Scientist: The target is a DUF5130 family protein from Actinomycetes: MRSAPRHRRLQEAELMAPGSDFSRAQRLELQRSIDLGRQICGLGFGVFIGELPAGRESAEAAHARLADPAGAVLIAADPSARTIEIVTGTHAMRVLDDRSCELAVLAMKSSFEAGDLVGGVRDAVNLLAQRARAPRVMHQDEPA

The starting binder is a nanobody: EVQLVESGGGLVQAGGSLRLSCVASGITISTRVMAWYRQPPGNERDWVATILLGITLYADSVKGRFTVSRDNAKNTLYLQMNSLEPEDTATYYCWDARNSIWGQGTLVTVSS

Folding the sequences together gives this model.
Amino acid sequence: MRSAPRHRRLQEAELMAPGSDFSRAQRLELQRSIDLGRQICGLGFGVFIGELPAGRESAEAAHARLADPAGAVLIAADPSARTIEIVTGTHAMRVLDDRSCELAVLAMKSSFEAGDLVGGVRDAVNLLAQRARAPRVMHQDEPA
Amino acid sequence: EVQLVESGGGLVQAGGSLRLSCVASGITISTRVMAWYRQPPGNERDWVATILLGITLYADSVKGRFTVSRDNAKNTLYLQMNSLEPEDTATYYCWDARNSIWGQGTLVTVSS
């Protein structure tokens, strides 16, 4: 298995799944969601679609190989095993609660059951990115 | 093509209620992650509420006062706002996660 190059920071996250029929347009749309997600919230988003033989543990290992794991969210799906894992780094989990991640998993499961793998991943990235934004108008503990 | 059209905003006194509507076309909202956001004057957009299937999430500042719901037959998302406060003054936006598409917004002004 090939890890993403560090200087590429989750860009070109491979949308590889055996038997995948992702078109070039679908791949571009997923990459745009990843790029937009980073622009919205500052977190990196990785997407892995492929075998996760140890489930969560496999997803955690993949997350640890990202360029900046602390500020990254990995969305990992194994379509043949029908498993979905979302792994948040230590900084990412400060701005994303467990409830938001559970909702992203539910959205992906719902779309995957409808045969829309790409759409499910797009929902998850967009939802998590918008939820990870911190409001600037309150007593936010954000030292300069 | 996806379009979201918000309505139902207006001027209301503190303590009052409003119901906002978001009519969707080009998508079926029953299976989508849909959300309400608001943008107070001079500030960035803030998250208000999210709905997917039977699951709802709310910002702490509106929990207990606002309720998100939908009418699948009308393909319409609602935000019921009760016990309104001047701090709720904002333009309210409907959002579709799949396409990251916003409506045009509807202005809510809460007078003291």

Where does it sit?

Colleague: On a mostly helical surface. Numbering each chain sequentially, without an antibody scheme, the binder's CDR2 loop covers target Leu103, Leu106 and Ala107, while CDR3 reaches target Asp116, Asp123 and Asn126. Framework aromatics meet target Gln130 and Arg131. Every structure and outcome here is computed rather than measured.

Scientist: The first step combines p.Ile55Gln and p.Ser100Asn. Binder Ile55 rests on target Leu103 and Leu106, while Ser100 grazes target Leu36, Asn126 and Gln130. How does predicted affinity change?

Colleague: It rises, and both mutations are kept. Gln55 still touches target Leu106, and Asn100 hydrogen-bonds to target Gln130, although binder Glu44 loses its salt bridge to target Arg133. The new hydrogen bond may help, but neither mutation is tested alone.

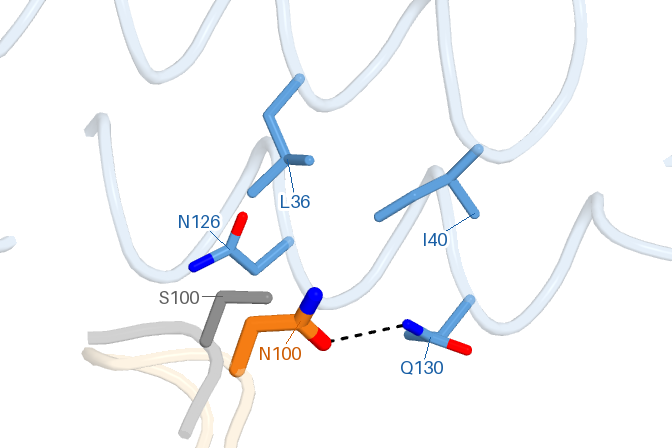
The p.Ser100Asn site, with the old side chain gray, the new one orange, and target Leu36, Ile40, Asn126 and Gln130 blue. Throughout, dashed lines are the polar contacts of just the one model drawn; the description keeps to bonds found in a majority of the models.

Scientist: Binder Ala59 only brushes target Arg99. How does p.Ala59Val affect the favourability of binding?

Colleague: It is about the same in the model, so Ala59 stays. Valine makes no lasting target contact, which probably explains the indifference.

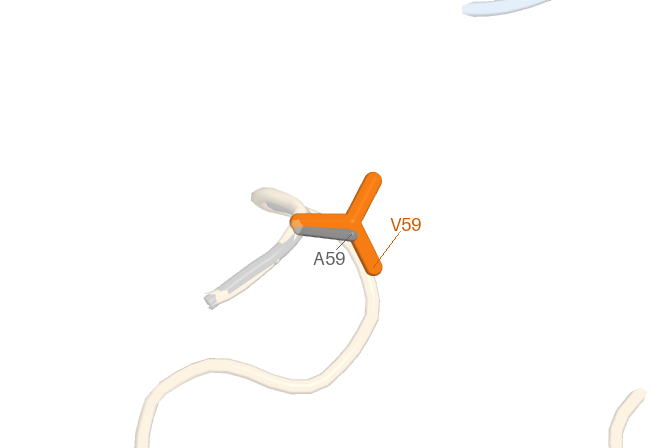
The p.Ala59Val site, with the old binder laid onto the new pose.

Scientist: Binder Leu52, in CDR2, lies against target Leu106, Ala107 and Ser110. Does p.Leu52Val cost us any binding?

Colleague: No, it gains predicted binding and is carried forward. Val52 contacts target Leu103, Leu106 and Ala107, so the shorter, branched side chain may fit this hydrophobic patch better. Elsewhere, binder Asn100 picks up target Leu36, while binder Val33 leaves target Ala107.

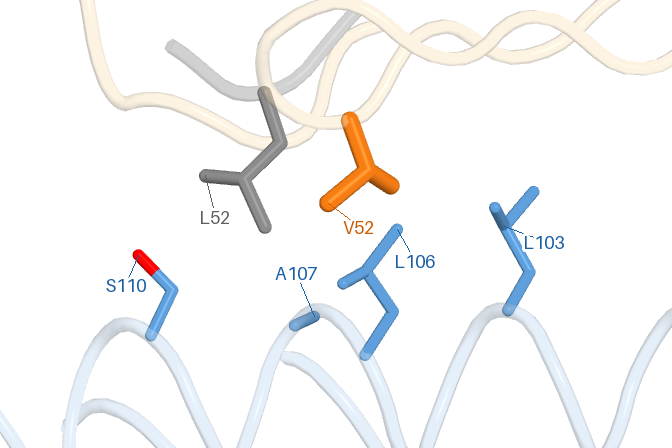
The p.Leu52Val site with target Leu103, Leu106, Ala107 and Ser110.

Scientist: Binder Leu57 touches target Arg99 and Leu103, and binder Ala97 makes a backbone hydrogen bond to target Asn126. Does a variant with p.Leu57Asn and p.Ala97Glu hold on more tightly?

Colleague: Seemingly not; its predicted grip loosens greatly, and both are dropped. No reliable pose emerges, so contacts cannot explain it. One guess is that glutamate brings unwelcome bulk and negative charge near target Asp123.

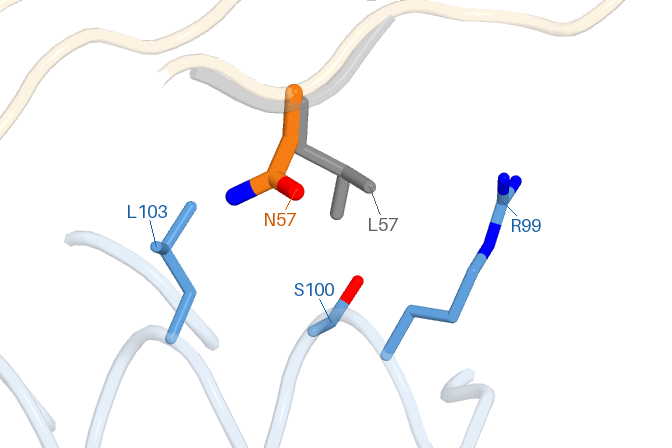
The p.Leu57Asn site, laid onto the earlier pose, with target Arg99, Ser100 and Leu103.

Scientist: Binder Gly54 has no stable target contact, and Gln55 touches target Leu106. Is p.Gly54Asp with p.Gln55Val a gain or a loss?

Colleague: A wash, by prediction, so neither is kept. Asp54 finds no partner, Val55 touches target Leu103 and Leu106, and binder Thr50 gains target Leu127. The extra packing brings no evident benefit.

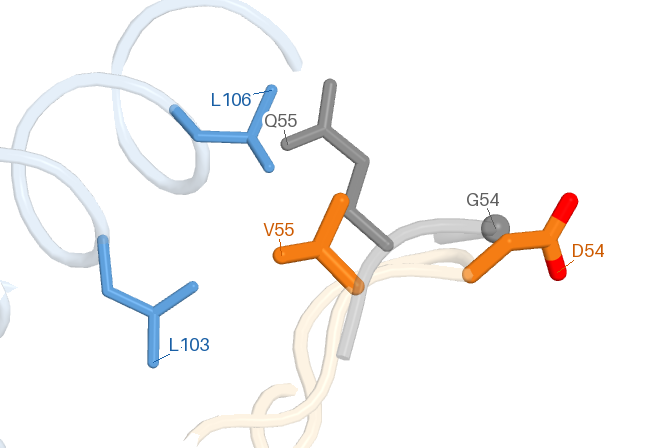
The p.Gln55Val and p.Gly54Asp sites with target Leu103 and Leu106.

Scientist: In CDR3, Ala97 has its backbone bond to target Asn126. Its neighbour Arg98 forms salt bridges with target Asp116 and Asp123, hydrogen-bonds to Ser111 and the Gly119 backbone, and lies against Arg122. Do p.Ala97Thr and p.Arg98Asn sacrifice binding strength?

Colleague: Yes, a great deal of predicted strength, so both are discarded. The pose shifts, with Thr97 hydrogen-bonding to target Arg122 and Asp123, and Asn98 to Arg122. Short, neutral asparagine cannot replace the salt bridges, a likely cause. New contacts elsewhere, including a bridge from binder Asp46 to target Arg136, do not compensate.

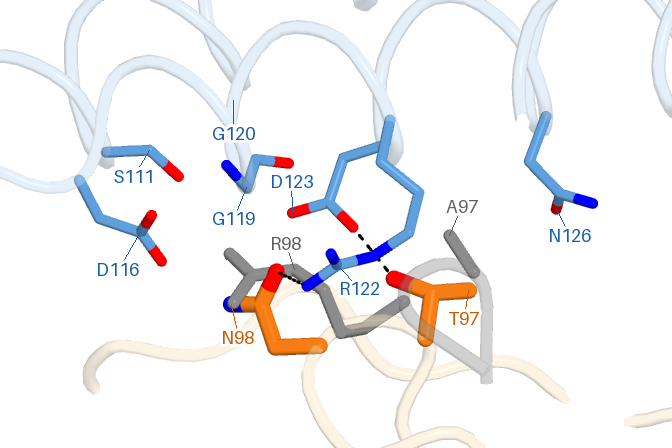
The p.Arg98Asn and p.Ala97Thr sites with target residues including Asp116, Arg122, Asp123 and Asn126.

Scientist: Binder Arg32, in CDR1, has no settled partner, while Leu57 touches target Arg99 and Leu103. What do p.Arg32Ala and p.Leu57Asp do to predicted affinity?

Colleague: It rises, making this the best design so far. Asp57 lies against target Arg99, despite the like charge of target Asp97 nearby. Binder Gln55 and the Thr56 backbone now hydrogen-bond to that arginine, and binder Arg45 no longer sits close to target Arg133. Those bonds, or a less positive binder facing the target's arginines, may explain it, though the credit cannot be divided.

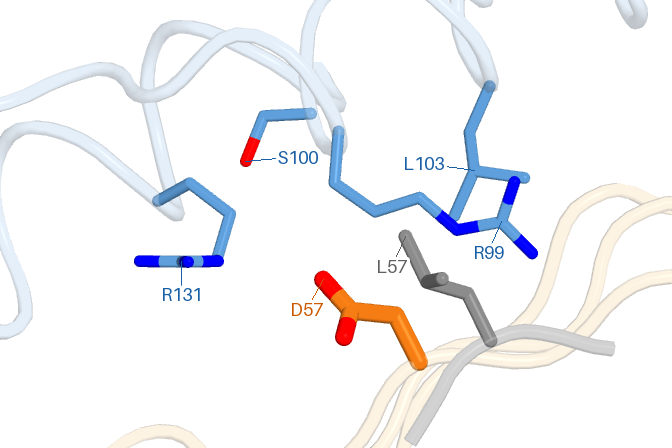
The p.Leu57Asp site with target Arg99, Ser100, Leu103 and Arg131.

Scientist: Binder Leu53 leans on target Leu106, and Arg98 bridges target Asp116 and Asp123. How is the favourability of binding affected by p.Leu53Phe with p.Arg98Gln?

Colleague: It goes down sharply in the prediction, and neither is retained. There is no trustworthy pose to inspect. Losing the positive charge is a plausible cause, but the bulkier phenylalanine could contribute.

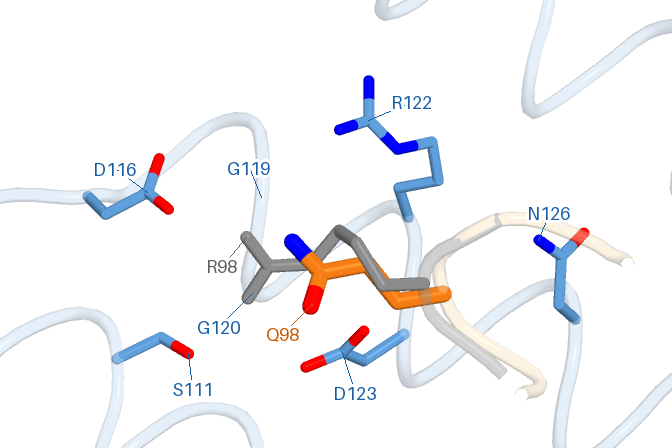
The p.Arg98Gln site, laid onto the earlier pose, with target residues including Ser111, Asp116 and Asp123.

Scientist: Binder Val33, in CDR1, touches target Asp123 and Leu127, sharing that aspartate with binder Arg98. Does p.Val33Thr with p.Arg98Asn cost us anything?

Colleague: Yes, much predicted binding is lost, so both are dropped. The model settles on no convincing pose. I suspect the missing arginine again, although threonine also puts a hydroxyl where a methyl group was.

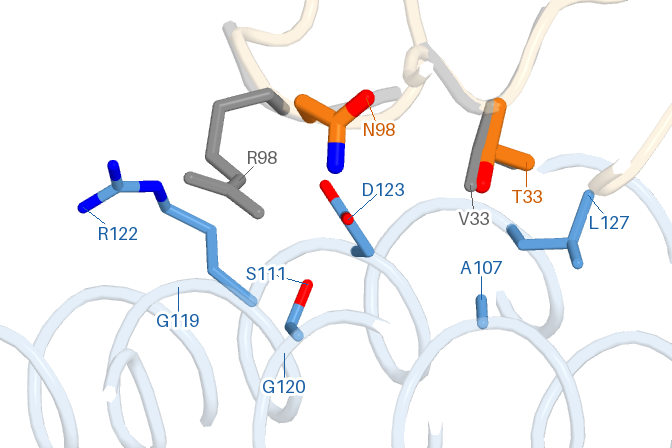
The p.Arg98Asn and p.Val33Thr sites, laid onto the earlier pose, with target residues including Ser111, Asp123 and Leu127.

Scientist: Binder Thr56 hydrogen-bonds through its backbone to target Arg99. Does the p.Thr56Asp variant hold on more tightly?

Colleague: Seemingly not; its modelled grip stays similar, and Thr56 remains. Asp56 keeps the same bond without adding a salt bridge, and binder Arg45 again approaches target Arg133. The side chain probably matters little because the backbone makes the contact.

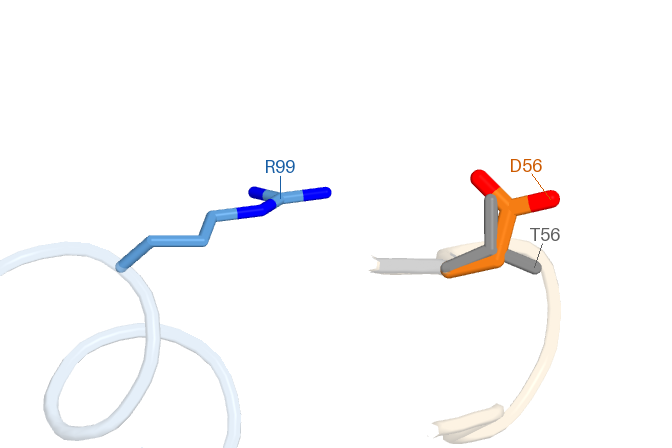
The p.Thr56Asp site with target Arg99.

Scientist: Binder Thr50, in CDR2, rests on target Leu103, while Arg98 pairs with the target aspartates. In your view, is p.Thr50Gly with p.Arg98Phe a gain or a loss?

Colleague: A large predicted loss, and neither is kept. Without a dependable pose I can only infer why: phenylalanine cannot form salt bridges, and glycine leaves no side chain to meet the leucine.

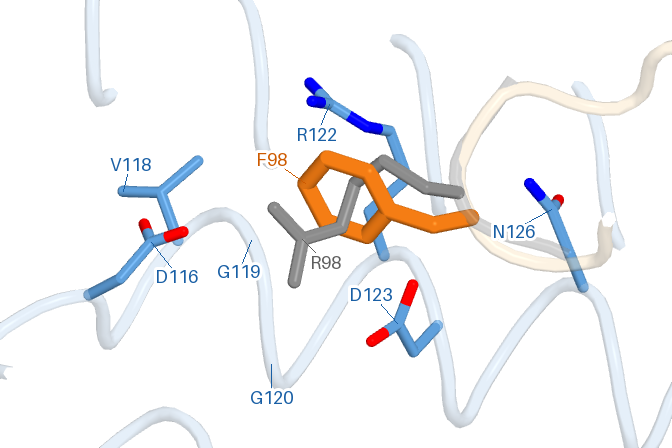
The p.Arg98Phe site, laid onto the earlier pose, with target residues including Asp116, Arg122 and Asp123.

Scientist: Starting from those same Thr50 and Arg98 contacts, do p.Thr50Pro and p.Arg98Tyr sacrifice binding strength?

Colleague: Yes, predicted strength falls, and the best design so far stands. Pro50 still touches target Leu103. Tyr98 lies against target Gly119, Arg122 and Asp123 and makes backbone hydrogen bonds, but the salt bridges and the bond to target Ser111 are gone. Filling the space seems insufficient, though proline may share the blame.

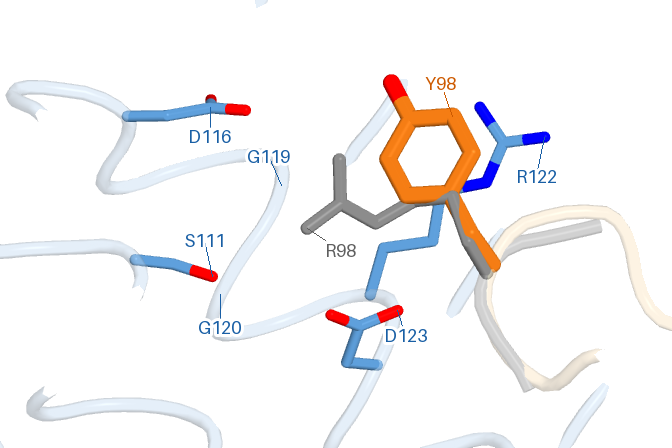
The p.Arg98Tyr site with target residues including Asp116, Gly119, Arg122 and Asp123.

Scientist: Binder Val52 contacts target Leu103, Leu106 and Ala107, and Gln55 touches target Leu106 while hydrogen-bonding to Arg99. Describe the change in predicted affinity from p.Val52Leu with p.Gln55Glu.

Colleague: It holds steady, so neither is adopted. Leu52 loses target Leu103, while Glu55 keeps Leu106 and forms a salt bridge with target Arg99. Since valine beat leucine earlier, a loss at 52 may be cancelling a gain at 55.

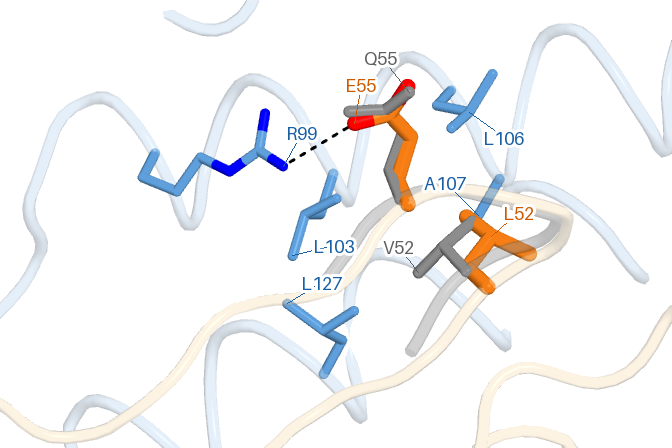
The p.Val52Leu and p.Gln55Glu sites with target Arg99, Leu103, Leu106, Ala107 and Leu127.

Scientist: Binder Thr28, in CDR1, makes no persistent contact, and Gln55 meets target Arg99 and Leu106. How do p.Thr28Ile and p.Gln55Val affect the favourability of binding?

Colleague: It is essentially unaffected in the model, and both are left out. Ile28 also lacks a partner. Val55 exchanges the hydrogen bond for contact with target Leu103, apparently an even trade.

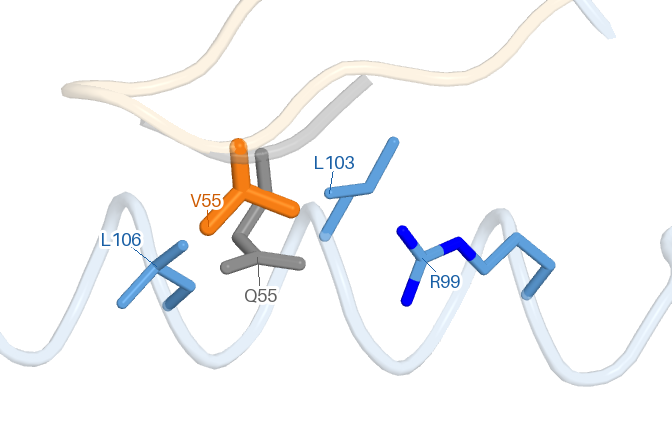
The p.Gln55Val site with target Arg99, Leu103 and Leu106.

Scientist: Binder Val33 sits against target Asp123 and Leu127. Does p.Val33Gly alone cost us anything?

Colleague: Yes, predicted binding drops steeply, so Val33 stays. Glycine loses those contacts, the pose shifts, and binder Arg98 loses its hold on target Gly119 and its backbone bond to Asp123. Valine probably both packs against the target and helps seat the arginine.

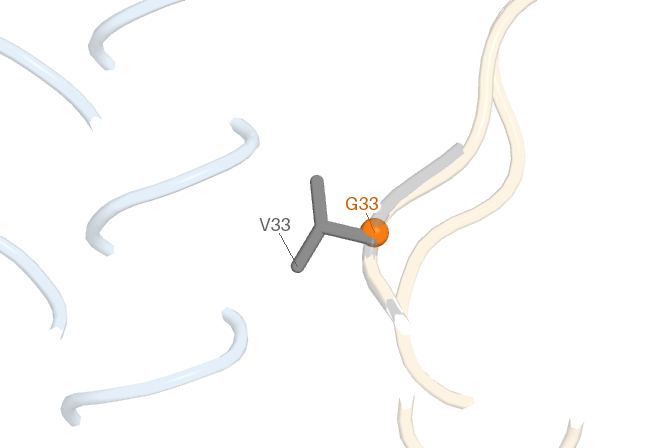
The p.Val33Gly site, with the old binder laid onto the new pose.

Scientist: Which design is best overall?

Colleague: The one carrying p.Arg32Ala, p.Leu52Val, p.Ile55Gln, p.Leu57Asp and p.Ser100Asn. Its predicted binding is far better than the starting design's, and its interface is modelled with confidence: EVQLVESGGGLVQAGGSLRLSCVASGITISTAVMAWYRQPPGNERDWVATIVLGQTDYADSVKGRFTVSRDNAKNTLYLQMNSLEPEDTATYYCWDARNNIWGQGTLVTVSS

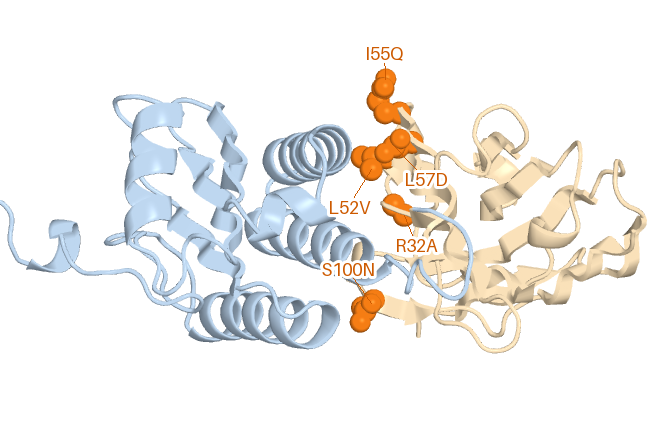
The whole final complex, with the target pale blue, the binder pale orange and side chains that differ from the start as orange spheres.

Scientist: So what does this target want from a binder?

Colleague: The predictions favour arginine at binder position 98, long and positive enough to bridge target Asp116 and Asp123, with valine at 33 against target Asp123 and Leu127. Every variant replacing Arg98 fares worse, though each carries a second mutation.

In CDR2, they favour compact, hydrophobic Val52 on the patch of target Leu103, Leu106 and Ala107, and a polar edge, including Asp57, towards target Arg99. Position 55 accepts polar or hydrophobic side chains, and 56 works through its backbone. Around target Gln130, binder Asn100 supplies a hydrogen bond, while Tyr37, Trp95 and Trp102 supply aromatic packing that no step tests.

They argue against glycine at 33, neutral replacements at 98, and Asn57 combined with Glu97 in the binder.